Side-chain replacements in a minibinder against a HEAT repeat protein

The target is a HEAT repeat domain-containing protein from Verrucomicrobiales.

Target sequence: MSLWRREASERLPELQNIIASRLVDSPMMLWIELNIKFEKLSKSQPPPIDLLRRIWRYCEWSLQHGSPEVQTAAALGFCEHLIQTPERAALLPQIMSSADYIGLRKLMEYHHSPAEVDEWSRKLWPKRIGR

Starting binder sequence: SFLLELLDEFGVDDPTVAAAFVRTYKIEREVDRALASGDTSQRPDLLELLDDSKDYAVFVTAMAGYPAEVRDALVGRAEELQDRLRA

Co-folded model of the target and the binder:
């Protein structure tokens, strides 16, 4: 079993059926499935914040410790789509820090204007009382 | 297969849009397997995977700036596979 699959299984035991699926034969397929699942989970009532946070932590591991293929898969399959819908964007303060979000700026800008990325940053991590 | 041929014909070079084609192709193989076996137990899961395929196609083709023709090819194939599962 590859290191990235083992790491995913350890961090995301609830998603073992996805991780072990015949569809997931590469890091890119895994991150595509995780992005789809992240989107669906973000729309749950209530959203499972702990699981969503662990998907982010697995992304962080992938970017920091993964092979170039694993890093590319996490970046292209997940990070570029971080704010793809308002529902998942609204949850980000419960999932990551402002510094984490800022670190992903260039990736999000592949699909979103700099103004949109900045507007979400201000909404999610307000600097003023009452926001 | 038809989806892999379309991937080439459209000149898809975005990795996530290409992955959407490959994903739907892999699901098609699972649909073929399920129909050939006569086992209906996996049909609800396959129908859900195909709903996900349609939603994902709309999202990634728009984000990567591909024309609606590319989105419609993916969505249309997913709907054809769902029709086969429901027949």
């Amino acid at each position: 079993m590859s290191l990235w699959r083992r790491e995913a299984s350890e961090r995301l035991p609830e998603l073992q059926n996805i991780i072990a699926s015949r569809l997931v034969d590469s890091p890119m397929m895994l991150w595509i499935e995780l992005n789809i699942k992240f989107e669906k989970l973000s729309k749950s009532q209530p959203p499972p914040i702990d699981l969503l946070r662990r998907i982010w932590r697995y992304c962080e591991w992938s970017l920091q410790h993964g092979s170039p293929e694993v890093q590319t898969a996490a970046a292209l399959g997940f990070c570029e789509h971080l704010i793809q819908t308002p529902e998942r964007a609204a949850l980000l303060p419960q999932i990551m820090s402002s510094a984490d979000y800022i670190g992903l700026r260039k990736l999000m800008e592949y699909h979103h204007s700099p103004a949109e990325v900045d507007e979400w940053s201000r909404k999610l991590w307000p600097k003023r009382i009452g926001r | 297969s038809f989806l892999l041929e379309l991937l080439d014909e459209f000149g898809v070079d975005d990795p996530t849009v290409a992955a959407a084609f490959v994903r739907t192709y892999k699901i098609e193989r699972e649909v073929d397997r399920a129909l050939a076996s006569g086992d209906t137990s996996q049909r609800p899961d396959l129908l859900e995977l195909l709903d996900d395929s349609k939603d994902y196609a709309v999202f990634v083709t728009a984000m990567a700036g591909y024309p609606a023709e590319v989105r419609d090819a993916l969505v249309g194939r997913a709907e054809e596979l769902q029709d086969r599962l429901r027949a």

Every structure and effect reported here comes from computational prediction, not from measurement.

Predicted binding after L49A is worse than that of the starting binder, which remains the parent sequence. Binder Leu49 rests against Leu23 in a target loop, whereas alanine makes no lasting contact. The shorter side chain probably leaves this hydrophobic spot less well covered.

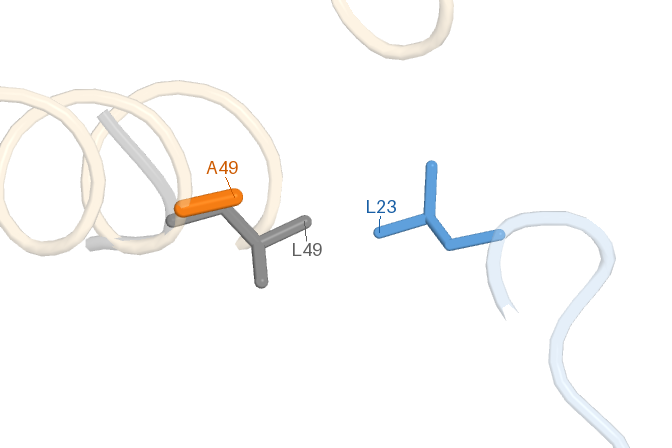
L49A beside target Leu23, with the old side chain in gray, the new one in orange and the target in blue. These views use one predicted model apiece and draw its polar contacts as dashes; only those that persist from model to model count as bonds in the text.

Applied to the parent sequence, Y56F is predicted to be about neutral and is not kept. Phenylalanine lies against target Ile32 and Ile36 as tyrosine does, suggesting that the ring matters more than its hydroxyl. Elsewhere, contacts are both gained and lost, mostly around binder Thr16.

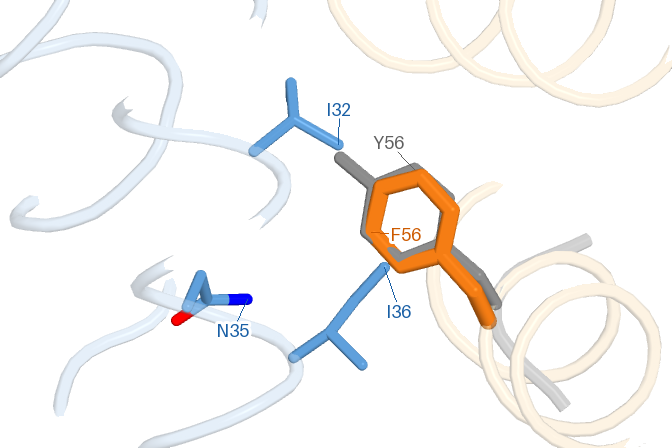
Y56F with target Ile32, Asn35 and Ile36.

For this binder, R23I greatly hinders predicted binding. Binder Arg23 lies against Glu33 and Ile36 on a target helix and forms a salt bridge with that glutamate. Isoleucine has neither the charge nor the reach, which may be why the variant cannot be placed reliably on the target. Arginine stays.

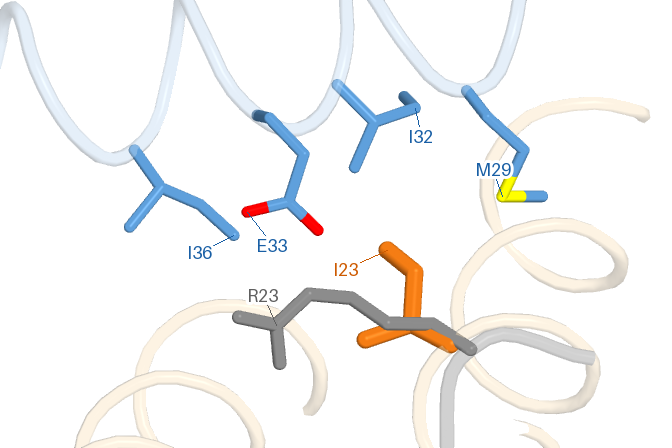
R23I overlaid on the parent's pose, with target Met29, Ile32, Glu33 and Ile36.

E30A leaves computed binding essentially unchanged and is not adopted. Binder Glu30 forms a salt bridge with target Arg22, and alanine puts nothing in its place. This pair seems to contribute little, as is common when water competes for both charges.

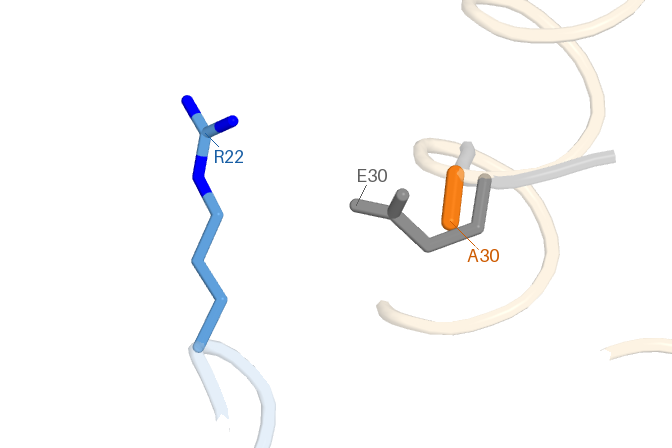
E30A with target Arg22.

With T24L, predicted binding improves, and the variant becomes the parent sequence. Neither threonine nor leucine at binder position 24 holds a contact with the target, and the only change elsewhere is that binder Thr16 leaves target Ile32. The contacts do not explain the gain. Leucine favors helices more than threonine does, so it may steady the binder's second helix.

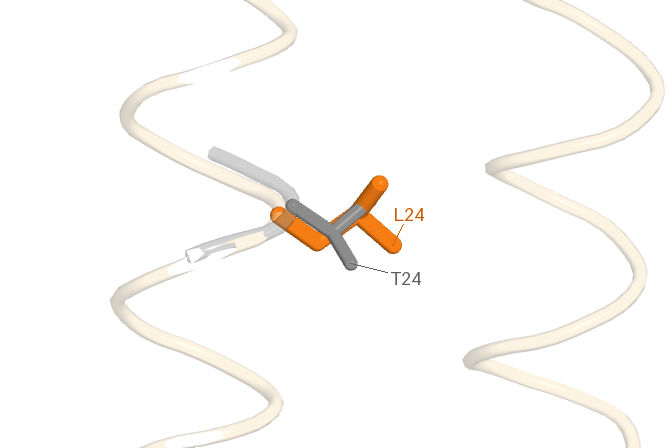
T24L, with no target residue near enough to be drawn.

When R33E+F59R is introduced, the modelled complex is tighter, and both replacements are carried forward. Binder Arg33 sits near the equally positive target Arg22, and glutamate turns that encounter into a salt bridge. Binder Phe59 touches target His81 and Gln84; arginine keeps the Gln84 contact and pairs with target Glu39, although it also approaches the positive target Lys43. Binder Thr16 and Met63 both gain contact with target His81. Better charge matching is a plausible cause, but neither replacement can be credited alone.

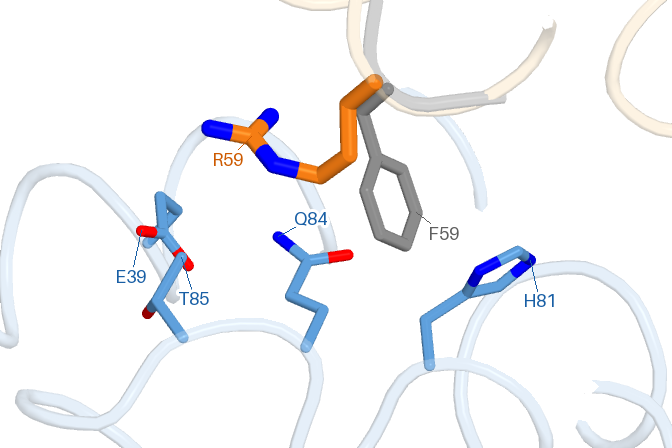
F59R with target Glu39, His81, Gln84 and Thr85.

Binding after T16D is predicted to be worse than that of the parent sequence, so threonine stays. Binder Thr16 touches target Ile32 and His81. Aspartate hydrogen-bonds to His81 but loses the Ile32 contact and brings its charge near target Glu80, while binder Arg59 loses its bridge to target Glu39. A carboxylate may cost more here than its hydrogen bond returns.

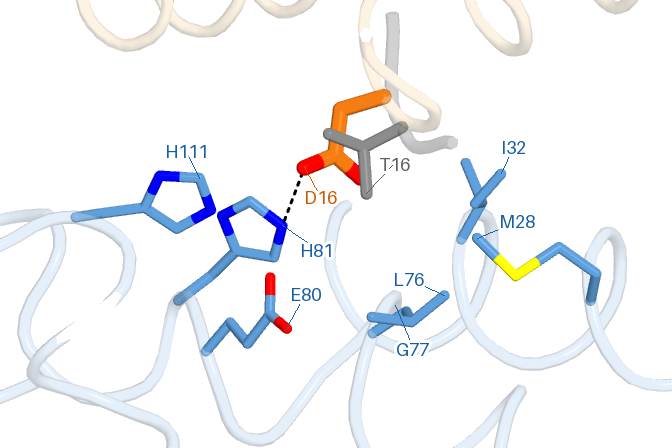
T16D with target Met28, Ile32, Leu76, Gly77, Glu80, His81 and His111.

Applied to the parent sequence, E48W strongly disfavors predicted binding and is dropped. Glu48, on the binder's third helix, forms a salt bridge with target Lys40. With tryptophan, no dependable bound arrangement emerges. Either the lost charge or the added bulk could be responsible.

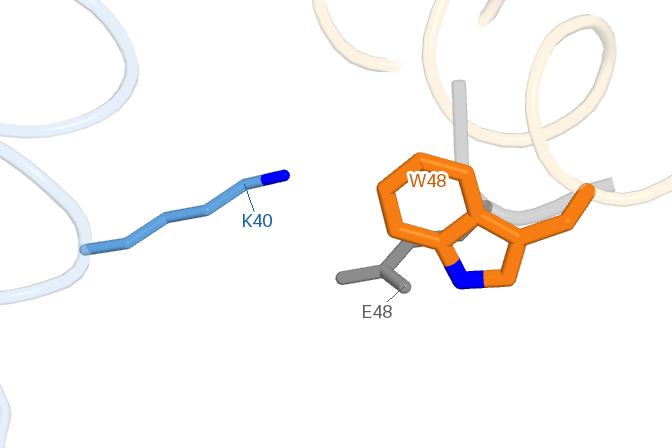
E48W with target Lys40.

R23W+M63Y severely hinders modelled binding, and neither replacement is kept. In the parent, binder Arg23 spans target Met29, Glu33 and Ile36, while binder Met63 touches target His81, Gln84 and His111. The variant's position on the target is too uncertain to read new contacts. Losing the arginine could be enough, given R23I, but the tyrosine's share is unknown.

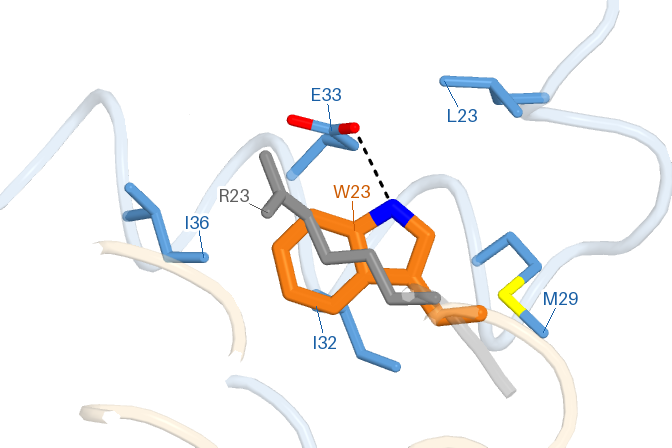
R23W with target Leu23, Met29, Ile32, Glu33 and Ile36.

R23Q+E48D is predicted to weaken binding greatly and is also set aside. Glutamine cannot reproduce the salt bridge to target Glu33, and aspartate keeps its charge but has less reach toward target Lys40. The binder again has no reliable placement, and the two effects cannot be separated.

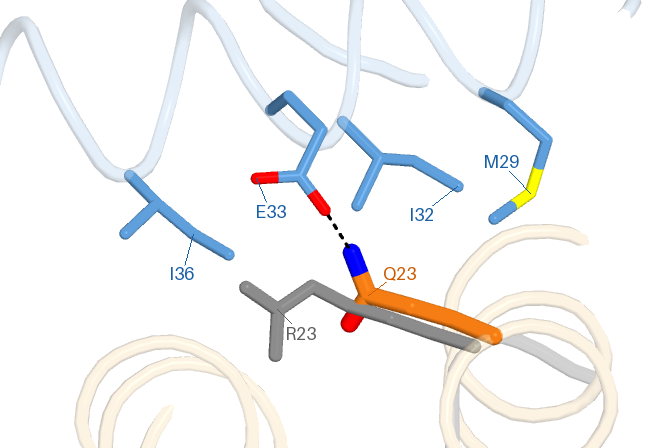
R23Q with target Met29, Ile32, Glu33 and Ile36.

With T16D+Y56N, computed binding deteriorates, and the parent sequence stands. Binder Asp16 again hydrogen-bonds to target His81 close to the negative Glu80. Binder Asn56 touches target Ile36 but, unlike tyrosine, misses Ile32. Binder Pro15 and Ala19 also come away from target Leu76 and Ile32, respectively. Thinner hydrophobic contact may outweigh a new salt bridge between binder Glu48 and target Lys37.

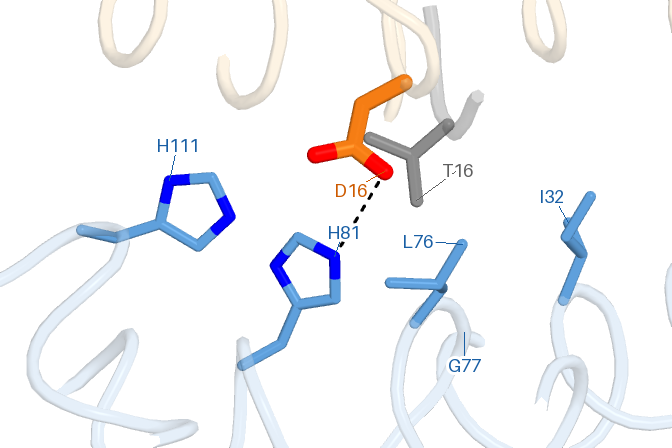
T16D with target Ile32, Leu76, Gly77, His81 and His111.

When M63E is introduced, the predicted complex is tighter, and this variant becomes the parent sequence. Binder Met63 lies against target His81, Gln84 and His111, with a backbone hydrogen bond to His111. Glutamate gives up that bond but still touches these residues, reaches target His112, and hydrogen-bonds to His81, Gln84 and His112. Histidine and glutamine can donate hydrogen bonds, so this site probably suits a carboxylate better than a thioether.

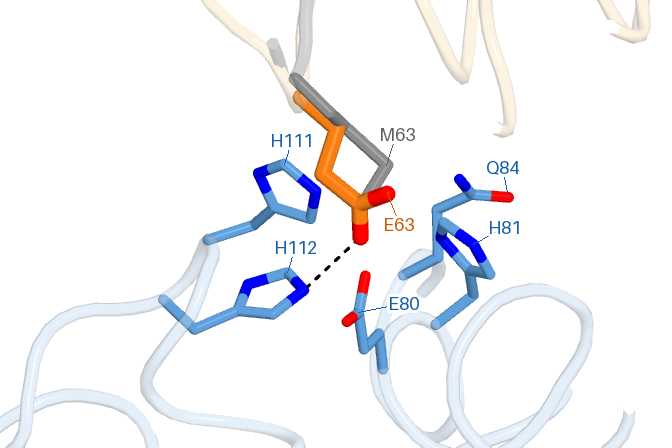
M63E with target Glu80, His81, Gln84, His111 and His112.

Predicted binding after E33D is on par with that of the parent sequence, which keeps glutamate. Binder Glu33 pairs with target Arg22, while the shorter aspartate holds no contact. The bridge thus appears dispensable. If R33E helps in the earlier pair, it may do so mainly by removing repulsion.

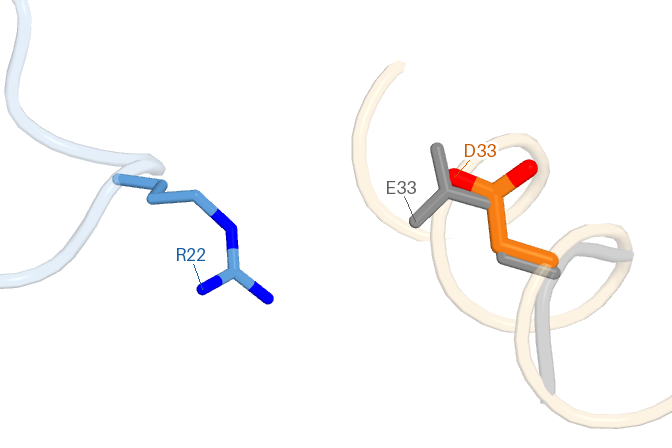
E33D with target Arg22.

Applied to the parent sequence that now carries Glu63, T16D strongly disfavors predicted binding and is rejected. A hydrogen bond replaces threonine's packing against target His81, and binder Pro15 and Ala19 lose target Leu76 and Ile32. No close approach to target Glu80 appears this time, so that repulsion cannot be the whole explanation. Aspartate may instead disturb how this end of the helix sits.

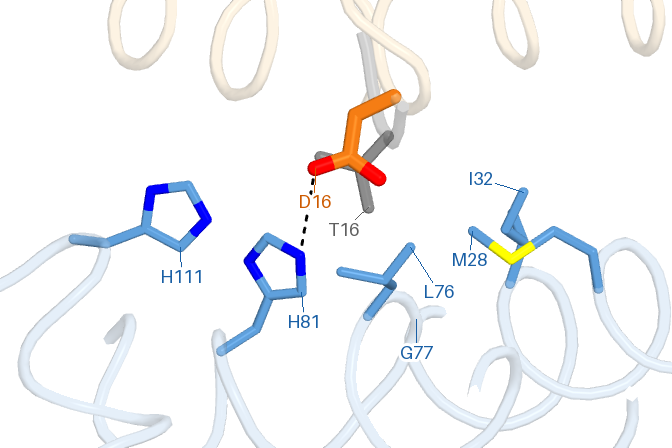
T16D with target Met28, Ile32, Leu76, Gly77, His81 and His111.

For this binder, E63D greatly hinders computed binding, so glutamate stays. Aspartate touches only target His111, with a backbone hydrogen bond, and the bonds to target His81, Gln84 and His112 disappear. Since the charge is the same, glutamate's extra methylene is probably what brings the carboxylate within reach of its partners.

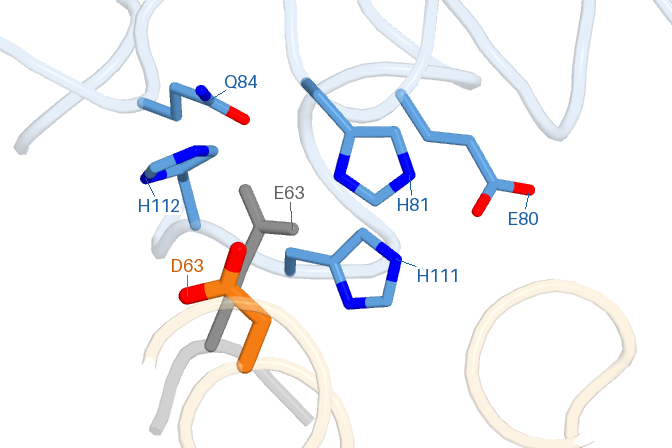
E63D with target Glu80, His81, Gln84, His111 and His112.

T16Q+R59H sharply weakens predicted binding and is not carried forward. Binder Gln16 trades contact with target His81 for a hydrogen bond to the backbone of target Leu76. Binder His59 still touches target Gln84, but lacks arginine's hydrogen bond to it and its contact with target Glu39. Binder Glu63 also loses its bond to Gln84, and packing against target Ile32 and Lys40 thins. Either replacement could be behind these scattered losses.

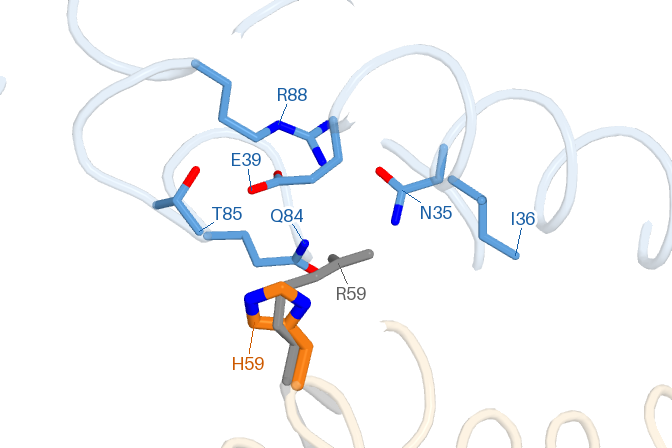
R59H with target Asn35, Ile36, Glu39, Gln84, Thr85 and Arg88.

With E63R, modelled binding deteriorates greatly, and the parent sequence is retained. Arginine touches only target His111 and makes none of glutamate's hydrogen bonds. It has ample length but is a positively charged donor, which supports the idea that this site prefers a well-placed acceptor.

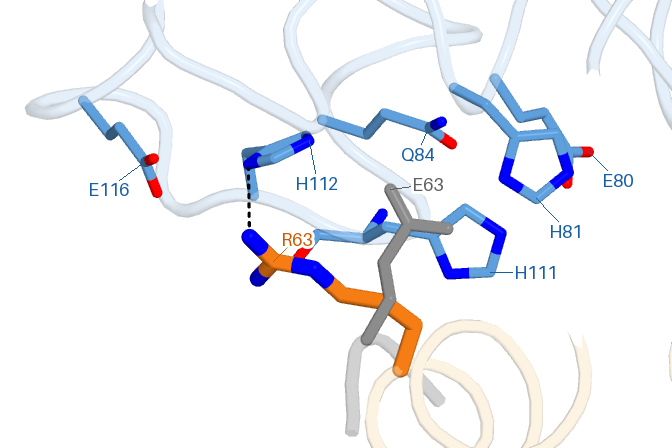
E63R with target Glu80, His81, Gln84, His111, His112 and Glu116.

When D14Y is introduced, the predicted complex is far weaker, and aspartate stays. Asp14, in a binder loop, hydrogen-bonds to target His111. Tyrosine loses that bond and only grazes target Tyr110, while binder Glu63 stops packing against target His112. A compact acceptor seems to suit this edge of the histidine cluster better than a large ring.

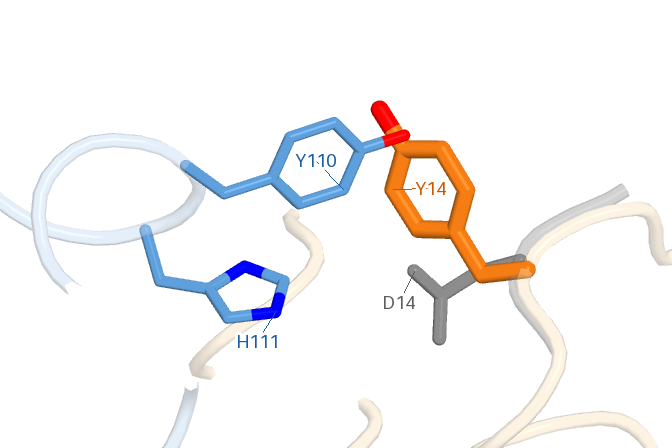
D14Y with target Tyr110 and His111.

The best design carries T24L+R33E+F59R+M63E. It is predicted to bind far better than the starting binder, and its interface is modelled with confidence.

Final binder sequence: SFLLELLDEFGVDDPTVAAAFVRLYKIEREVDEALASGDTSQRPDLLELLDDSKDYAVRVTAEAGYPAEVRDALVGRAEELQDRLRA

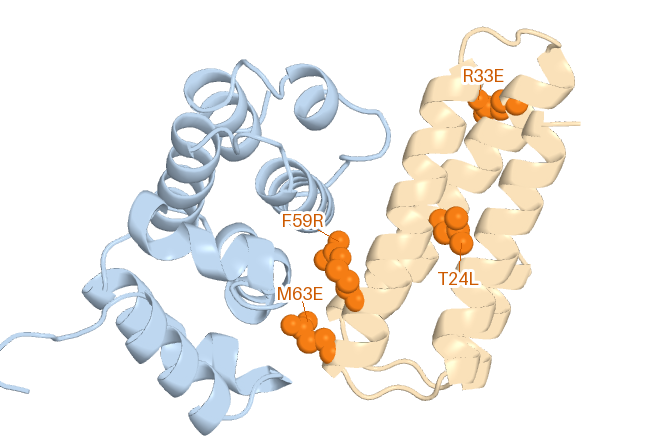
The final complex, with the target in pale blue, the binder in pale orange and the side chains that differ from the start as orange spheres.

The predictions favor a binder that meets the target's histidines with well-placed acceptors. Glutamate at binder position 63 reaches target His81, Gln84 and His112, where methionine does less well and aspartate and arginine do far worse. Binder Asp14 serves target His111. Along the target helix from Met29 to Lys40, the favored partners are binder Arg23 for target Glu33 and binder Glu48 for target Lys40. Every variant that replaces either fares far worse, though some carry another replacement. Binder Arg59 fits beside target Glu39 and Gln84, but is never tested alone.

The predictions also favor keeping hydrophobic cover, with binder Leu49 on target Leu23 and an aromatic ring at binder position 56 over target Ile32 and Ile36. Small, neutral threonine is preferred at binder position 16, and leucine at position 24 helps without touching the target. Opposite target Arg22, individual salt bridges appear optional, and avoiding a positive charge may be enough. The binder changes to avoid are aspartate at 16, bulky aromatics at 14 or 48, trimming Leu49, losing Arg23, and shortening Glu63 or reversing its charge.